# Editing a nanobody against a HicB family antitoxin

The target is the HicB family antitoxin of a Lentilactobacillus toxin-antitoxin system.

Target sequence: MKRQKNIVIYPAVFDPDVGGINVTFPDVPEAITFGKNDNDAAYYANDVLGLVLANRKNLPKSSTVKDIKLTDGQYVVMIAVDLDEAKKKIKSPTVRKNTTIPADLDEKAREAGINFSEVLTEALKDKLDE

Starting nanobody, numbered sequentially along the chain: DVQLVESGGGLVQAGGSLRLSCAASGFTSKGANAYWGRQAPGKGREWVSDINGLGGRTYYASSVKGRFTISRDNAKNTLYLQMNNLKPEDTALYYCVKPDLSGGKIVRVWGQGTQVTVSS

Here is the predicted structure of the unmutated complex.
Amino acid sequence: MKRQKNIVIYPAVFDPDVGGINVTFPDVPEAITFGKNDNDAAYYANDVLGLVLANRKNLPKSSTVKDIKLTDGQYVVMIAVDLDEAKKKIKSPTVRKNTTIPADLDEKAREAGINFSEVLTEALKDKLDE
Amino acid sequence: DVQLVESGGGLVQAGGSLRLSCAASGFTSKGANAYWGRQAPGKGREWVSDINGLGGRTYYASSVKGRFTISRDNAKNTLYLQMNNLKPEDTALYYCVKPDLSGGKIVRVWGQGTQVTVSS
Repeated sequence: MKRQKNIVIYPAVFDPDVGGINVTFPDVPEAITFGKNDNDAAYYANDVLGLVLANRKNLPKSSTVKDIKLTDGQYVVMIAVDLDEAKKKIKSPTVRKNTTIPADLDEKAREAGINFSEVLTEALKDKLDE
Repeated sequence: DVQLVESGGGLVQAGGSLRLSCAASGFTSKGANAYWGRQAPGKGREWVSDINGLGGRTYYASSVKGRFTISRDNAKNTLYLQMNNLKPEDTALYYCVKPDLSGGKIVRVWGQGTQVTVSS
């Protein structure tokens, strides 16, 4: 029997630079981020790794730390992510809202083929600075 | 080519508001974190705010917390900074920064910036 946690671990390469720490994953080239310091970079490394991998069908093989080639100043940080938790963060559930608008605006919008839900969502995001 | 273009700056009276936009194009990465920085005349660069890939987690410099709101629209590849209750000390060139991969190496791509000037 195995533990039923969907946790994956990949090595991240931390690369200090002026103004912060660049983060790459040798095994996950789409996962690119940076942070102000080690703790910040580790947080964003977990975040981006989860975002990129959560819905991926086939996960890449994790490299062995000793086989990762580093240049001066670089170091490896092992980043664990719970894919089930990452998947929950990606999901964006929708709800139904009943609302009213002026009848002439409704008619014009329907004639133009406007998606009411899309427009409402965009307007709310703008109001909420999202 | 990889590019960041800021807009929305201008001259505003103290207490006013501005909304900055940063349009990204040519990036290979998706969902990377991003941030706004600023540079006042004769001063060093100051980090202002950053946001994670999905936009659900934000951080702010203490000098702007409660007044500024960072957000992003990943479908439009655009980062925003809503600035409310602006003060003369907020006068600066505001720029966005995002990471990308260039030649197998991470680079932080910088925009040219948009000027915000707050008059008393």

All structures and effects on binding described here are computer predictions, not laboratory measurements.

(1) The first candidate makes the edits N33V and D50V to the starting design, our initial reference. Binder N33, in CDR1, hydrogen bonds to target T33 and the F34 backbone and rests against F34 and Y44. Binder D50, in CDR2, forms a salt bridge with target K36 and a hydrogen bond with Y44. The variant's predicted grip is looser than before. It has no reliable pose, but valine side chains cannot make those polar bonds, a likely cost.

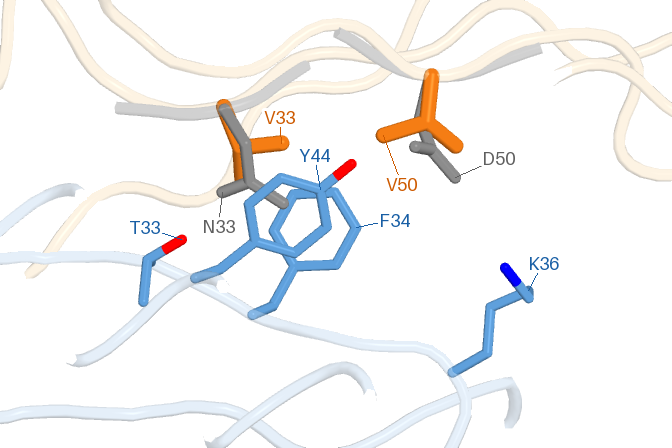
N33V and D50V laid onto the reference pose, with old side chains gray, new ones orange, and target T33, F34, K36 and Y44 blue. Here and below, any dashes link polar atoms that lie close in one sampled model; a bond that most other predictions lack is treated as absent in the text.

(2) S29D and N33K put charges into CDR1, where S29 touches target I32 and N33 bonds to target T33 and F34. This candidate is predicted to perform worse than the reference. Its placement is uncertain. Lysine may be too long to reproduce asparagine's hydrogen bonds, though either edit could be responsible.

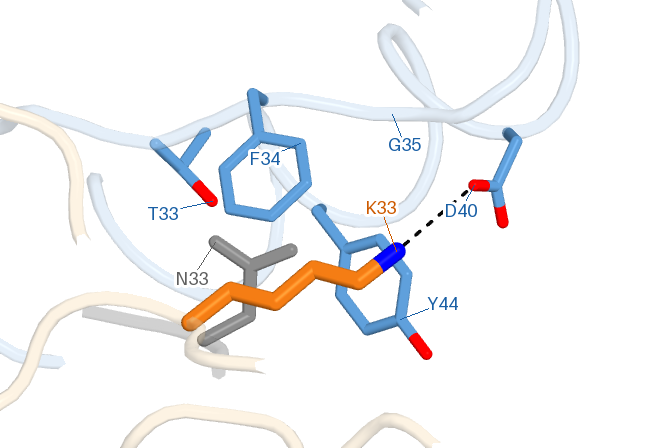
N33K with target T33, F34, G35, D40 and Y44.

(3) Next come N52K and P99W. Binder N52, in CDR2, lies against target Y44 and hydrogen bonds to D47, while P99, in CDR3, meets target I32, T33 and F34. Swap in both and the nanobody is expected to bind more weakly. No dependable pose emerges, and either larger side chain might crowd a close fit.

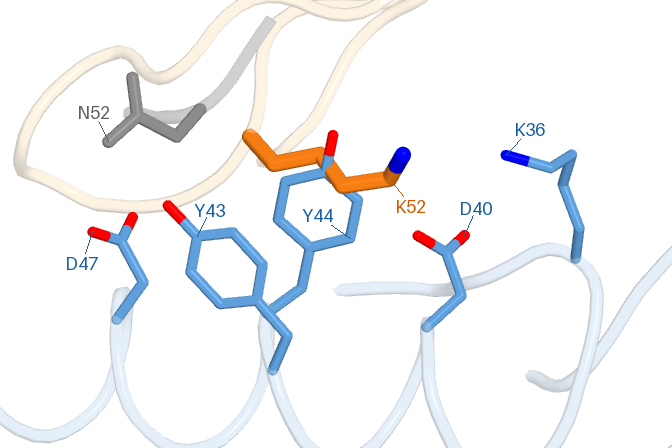
N52K laid onto the reference pose, with target K36, D40, Y43, Y44 and D47.

(4) R108N changes a CDR3 arginine that forms a salt bridge with target D17, hydrogen bonds to N22 and the G19 backbone, and leans on F34. The modelled hold on the target loosens. The new contacts cannot be read with confidence, but short, neutral asparagine gives up the charge pair and probably cannot span the same partners.

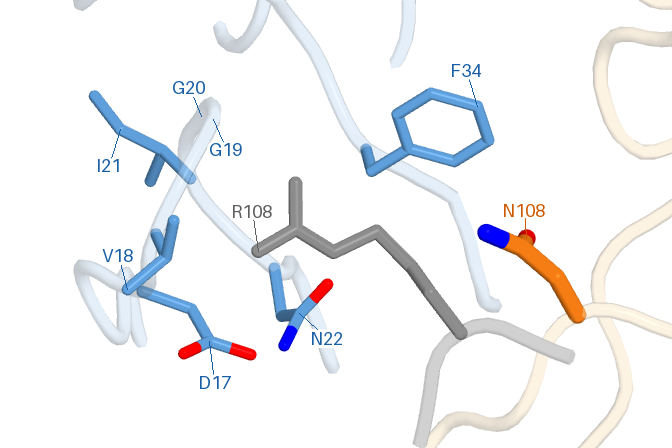
R108N with target D17 through N22 and F34.

(5) This candidate combines R57T and I106D. Binder R57, in CDR2, rests on target Y43, and I106, in CDR3, sits against target N22, T24 and I32. In the prediction it does worse than the reference, and its pose is unresolved. Burying a charge in place of isoleucine could be costly, as could shortening the arginine.

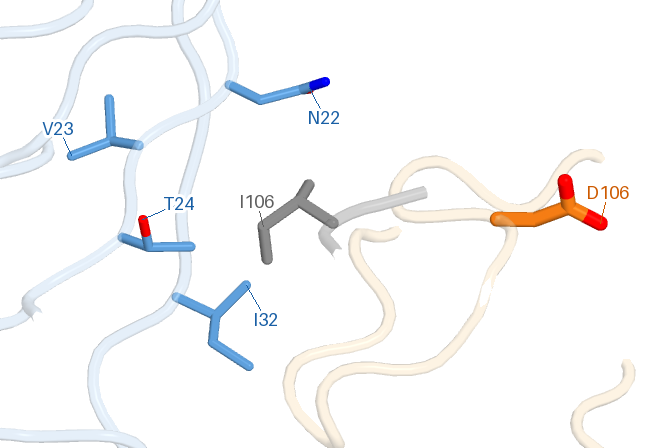
I106D laid onto the reference pose, with target N22, V23, T24 and I32.

(6) Here G31Y accompanies I106V. Binder G31, in CDR1, only grazes target V48 and L51, while I106 contacts target N22, T24 and I32. With these edits the nanobody becomes a much stronger predicted binder, and both carry forward in the new reference. Y31 lies against target L51 and V52, and V106 keeps isoleucine's partners while adding a backbone hydrogen bond to target N22. Elsewhere, binder Y59 meets target K36, binder G53 loses its backbone bond to target D47, and binder P99 leaves target I32. Covering a hydrophobic helix surface with a ring is a plausible benefit, but the two edits cannot be credited separately.

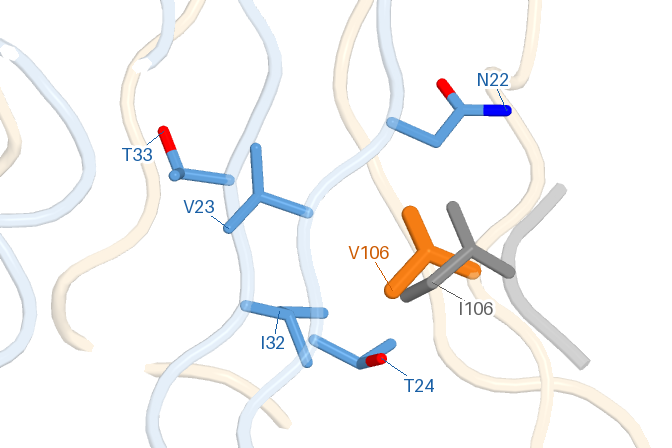
I106V with target N22, V23, T24, I32 and T33.

(7) N33G removes the binder side chain that bonds to target T33 and F34 and touches Y44. The computed grip is far looser than before. Glycine manages only a backbone hydrogen bond to target T33, and although binder G53 regains its bond to target D47, that does not compensate. Asparagine's combination of hydrogen bonding and aromatic contact appears central.

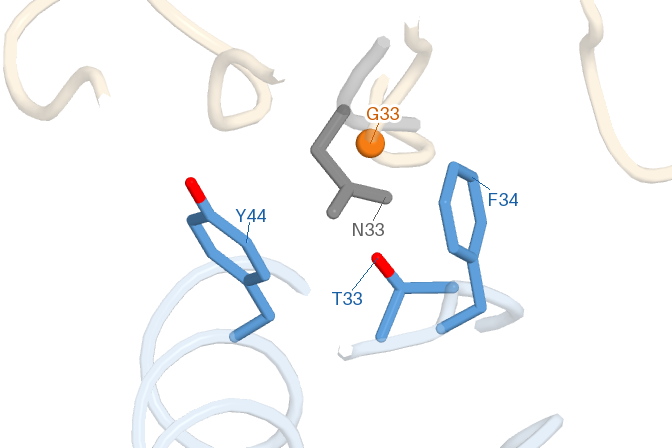
N33G with target T33, F34 and Y44.

(8) Y31F takes the hydroxyl off the ring lying on target L51 and V52, and I51Y enlarges a CDR2 residue that scarcely reaches target Y44. The pair is predicted to perform far worse than the reference. There is no trustworthy pose to explain why. Binder position 51 usually faces into the nanobody fold, so tyrosine might distort CDR2, but the missing hydroxyl could also matter.

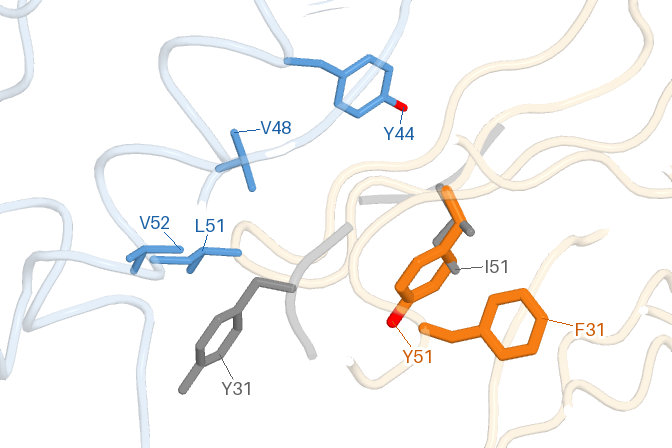
Y31F and I51Y laid onto the reference pose, with target Y44, V48, L51 and V52.

(9) D100F replaces a CDR3 aspartate that just brushes target I32. Swap it in and the nanobody ends up a stronger binder in the model, making this the new reference. F100 itself still hardly meets I32, but neighbouring binder P99 regains its contact with that target residue. The benefit may be indirect, through the shape of the loop or the removal of a charge near a hydrophobic surface.

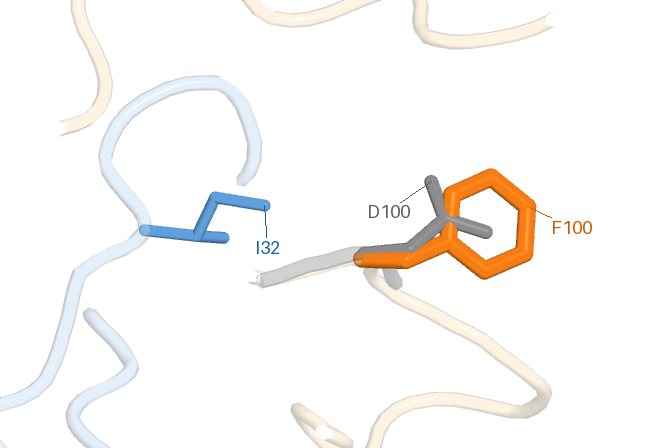
D100F with target I32.

(10) S29L puts leucine where a small polar serine touches target I32. The variant's predicted hold is looser than the reference's. Leucine still touches I32, but binder P99 loses contact with target T33, and a salt bridge between binder K105 and target D15 disappears. The added bulk may shift how CDR3 sits.

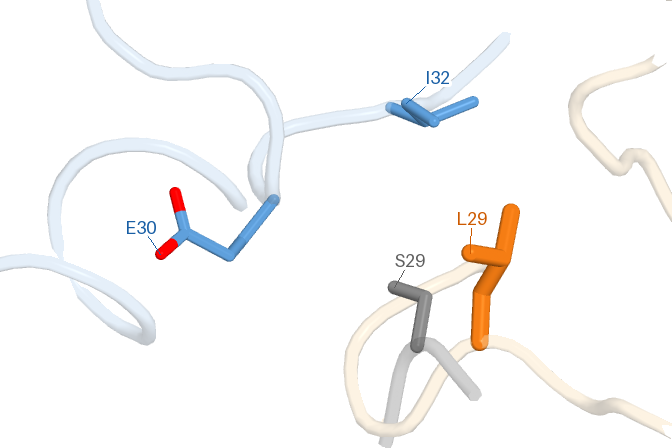
S29L with target E30 and I32.

(11) N52M and R108K alter two polar contacts. Binder N52 hydrogen bonds to target D47 beside Y44, and R108 engages target D17, G19, N22 and F34. This candidate's computed performance falls far below the reference's. M52 rests on target F34 and Y44 without the D47 bond, and K108 finds no stable partner despite keeping the charge. Binder Y35 also parts from target F34, and binder W47 and D50 from target K36. Either edit may have unseated this wider patch.

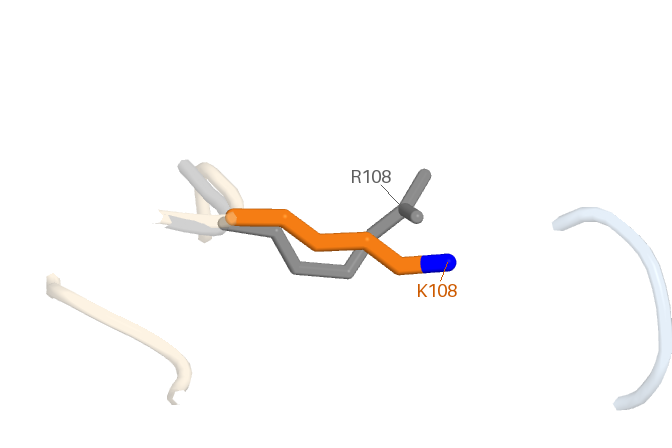
R108K, with the reference binder laid onto the new pose and no target residue near enough to draw.

(12) G53F adds a ring to a CDR2 glycine that only skims target D47. The nanobody is expected to bind about as well as the reference, so the edit is not kept. F53 reaches target L51, while binder P99 slips off target T33. The gain and the loss may cancel.

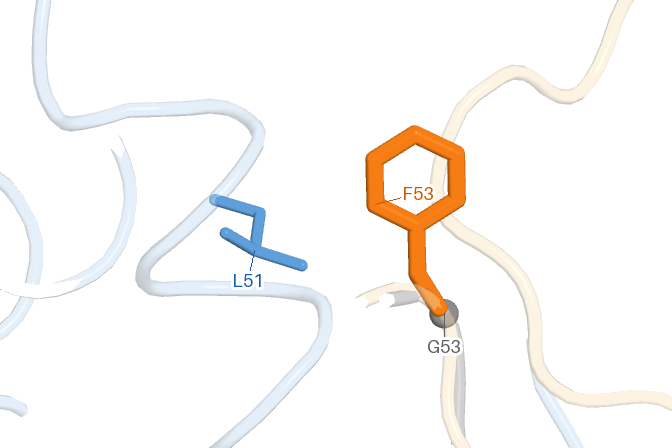
G53F with target L51, the reference binder laid onto the new pose.

(13) S29N and Y31T both change CDR1, where S29 touches target I32 and Y31 covers target L51 and V52. The modelled grip is looser than before. N29 hydrogen bonds to the backbone of target E30, and T31 keeps L51 but misses V52. Reduced hydrophobic coverage is a reasonable explanation, although neither edit is tested alone.

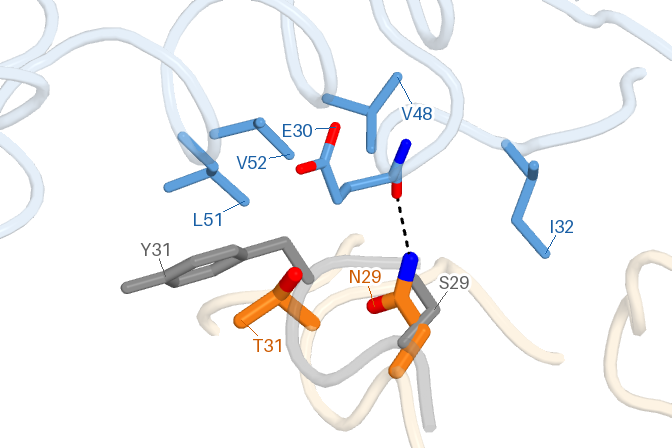
Y31T and S29N with target E30, I32, V48, L51 and V52.

(14) A32F and N33W place two aromatics side by side. Binder A32 has only glancing contact with target I32 and V48, while N33 bonds to target T33 and F34. The variant is predicted to fare far worse than the reference, with no convincing pose. Tryptophan probably disrupts asparagine's hydrogen bonds, and there may be too little room for either new side chain.

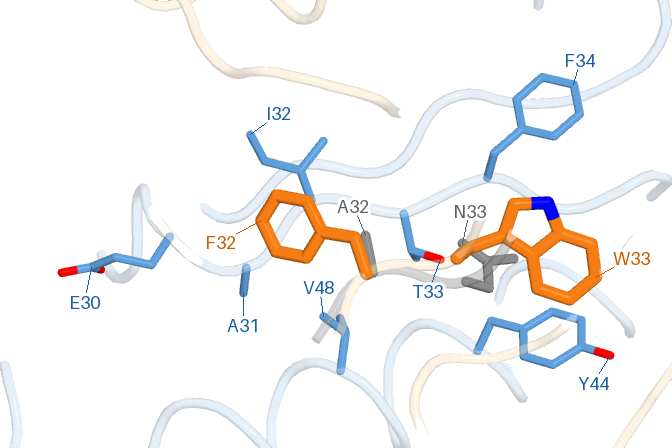
N33W and A32F with target E30 through F34, Y44 and V48.

(15) G56D and Y59F edit two CDR2 residues that lack consistent target contacts in the current reference. With both swapped in, the nanobody is a stronger predicted binder and becomes the reference. D56 forms a salt bridge with target K89, despite lying near the like-charged target D47, and F59 settles against target Y43 and Y44. The charge pair, the aromatic contact or both could account for the gain.

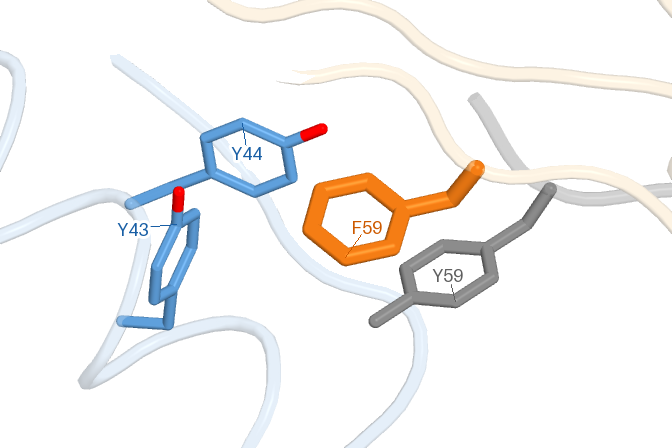
Y59F with target Y43 and Y44.

Candidate 15 is the best design overall. It carries G31Y, G56D, Y59F, D100F and I106V, has a confidently modelled interface, and is predicted to bind far better than the start.

Final sequence: DVQLVESGGGLVQAGGSLRLSCAASGFTSKYANAYWGRQAPGKGREWVSDINGLGDRTFYASSVKGRFTISRDNAKNTLYLQMNNLKPEDTALYYCVKPFLSGGKVVRVWGQGTQVTVSS

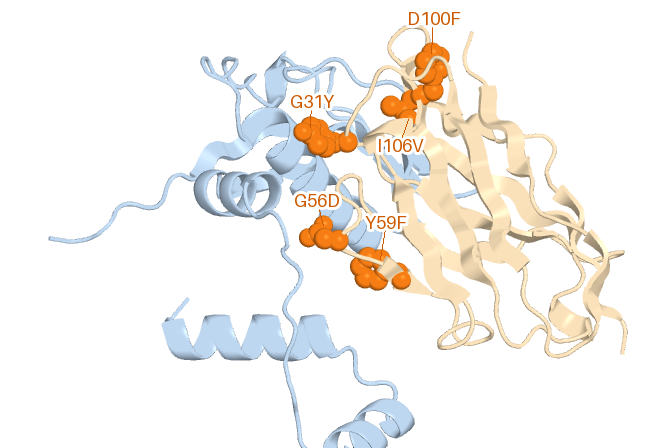
The final complex, with the target pale blue, the binder pale orange and side chains that differ from the start as orange spheres.

For this target, the predictions favor a compact asparagine at binder position 33, bonding to target T33 and F34, and a long arginine at 108, reaching target D17 and N22. Single edits support both. Binder D50 and N52 supply polar partners for target K36 and D47, and binder P99 fits against target I32 to F34, though these were changed only in pairs.

Around those contacts, the predictions favor phenylalanine over aspartate at binder position 100. They also favor two pairs: tyrosine at 31 over target L51 and V52 with valine at 106, and aspartate at 56 facing target K89 with phenylalanine at 59 beside the target's tyrosines. They argue against replacing binder N33 or R108 and against leucine at 29. With less certainty, they also discourage a negative charge at 106 and large aromatics at 32, 51 or 99.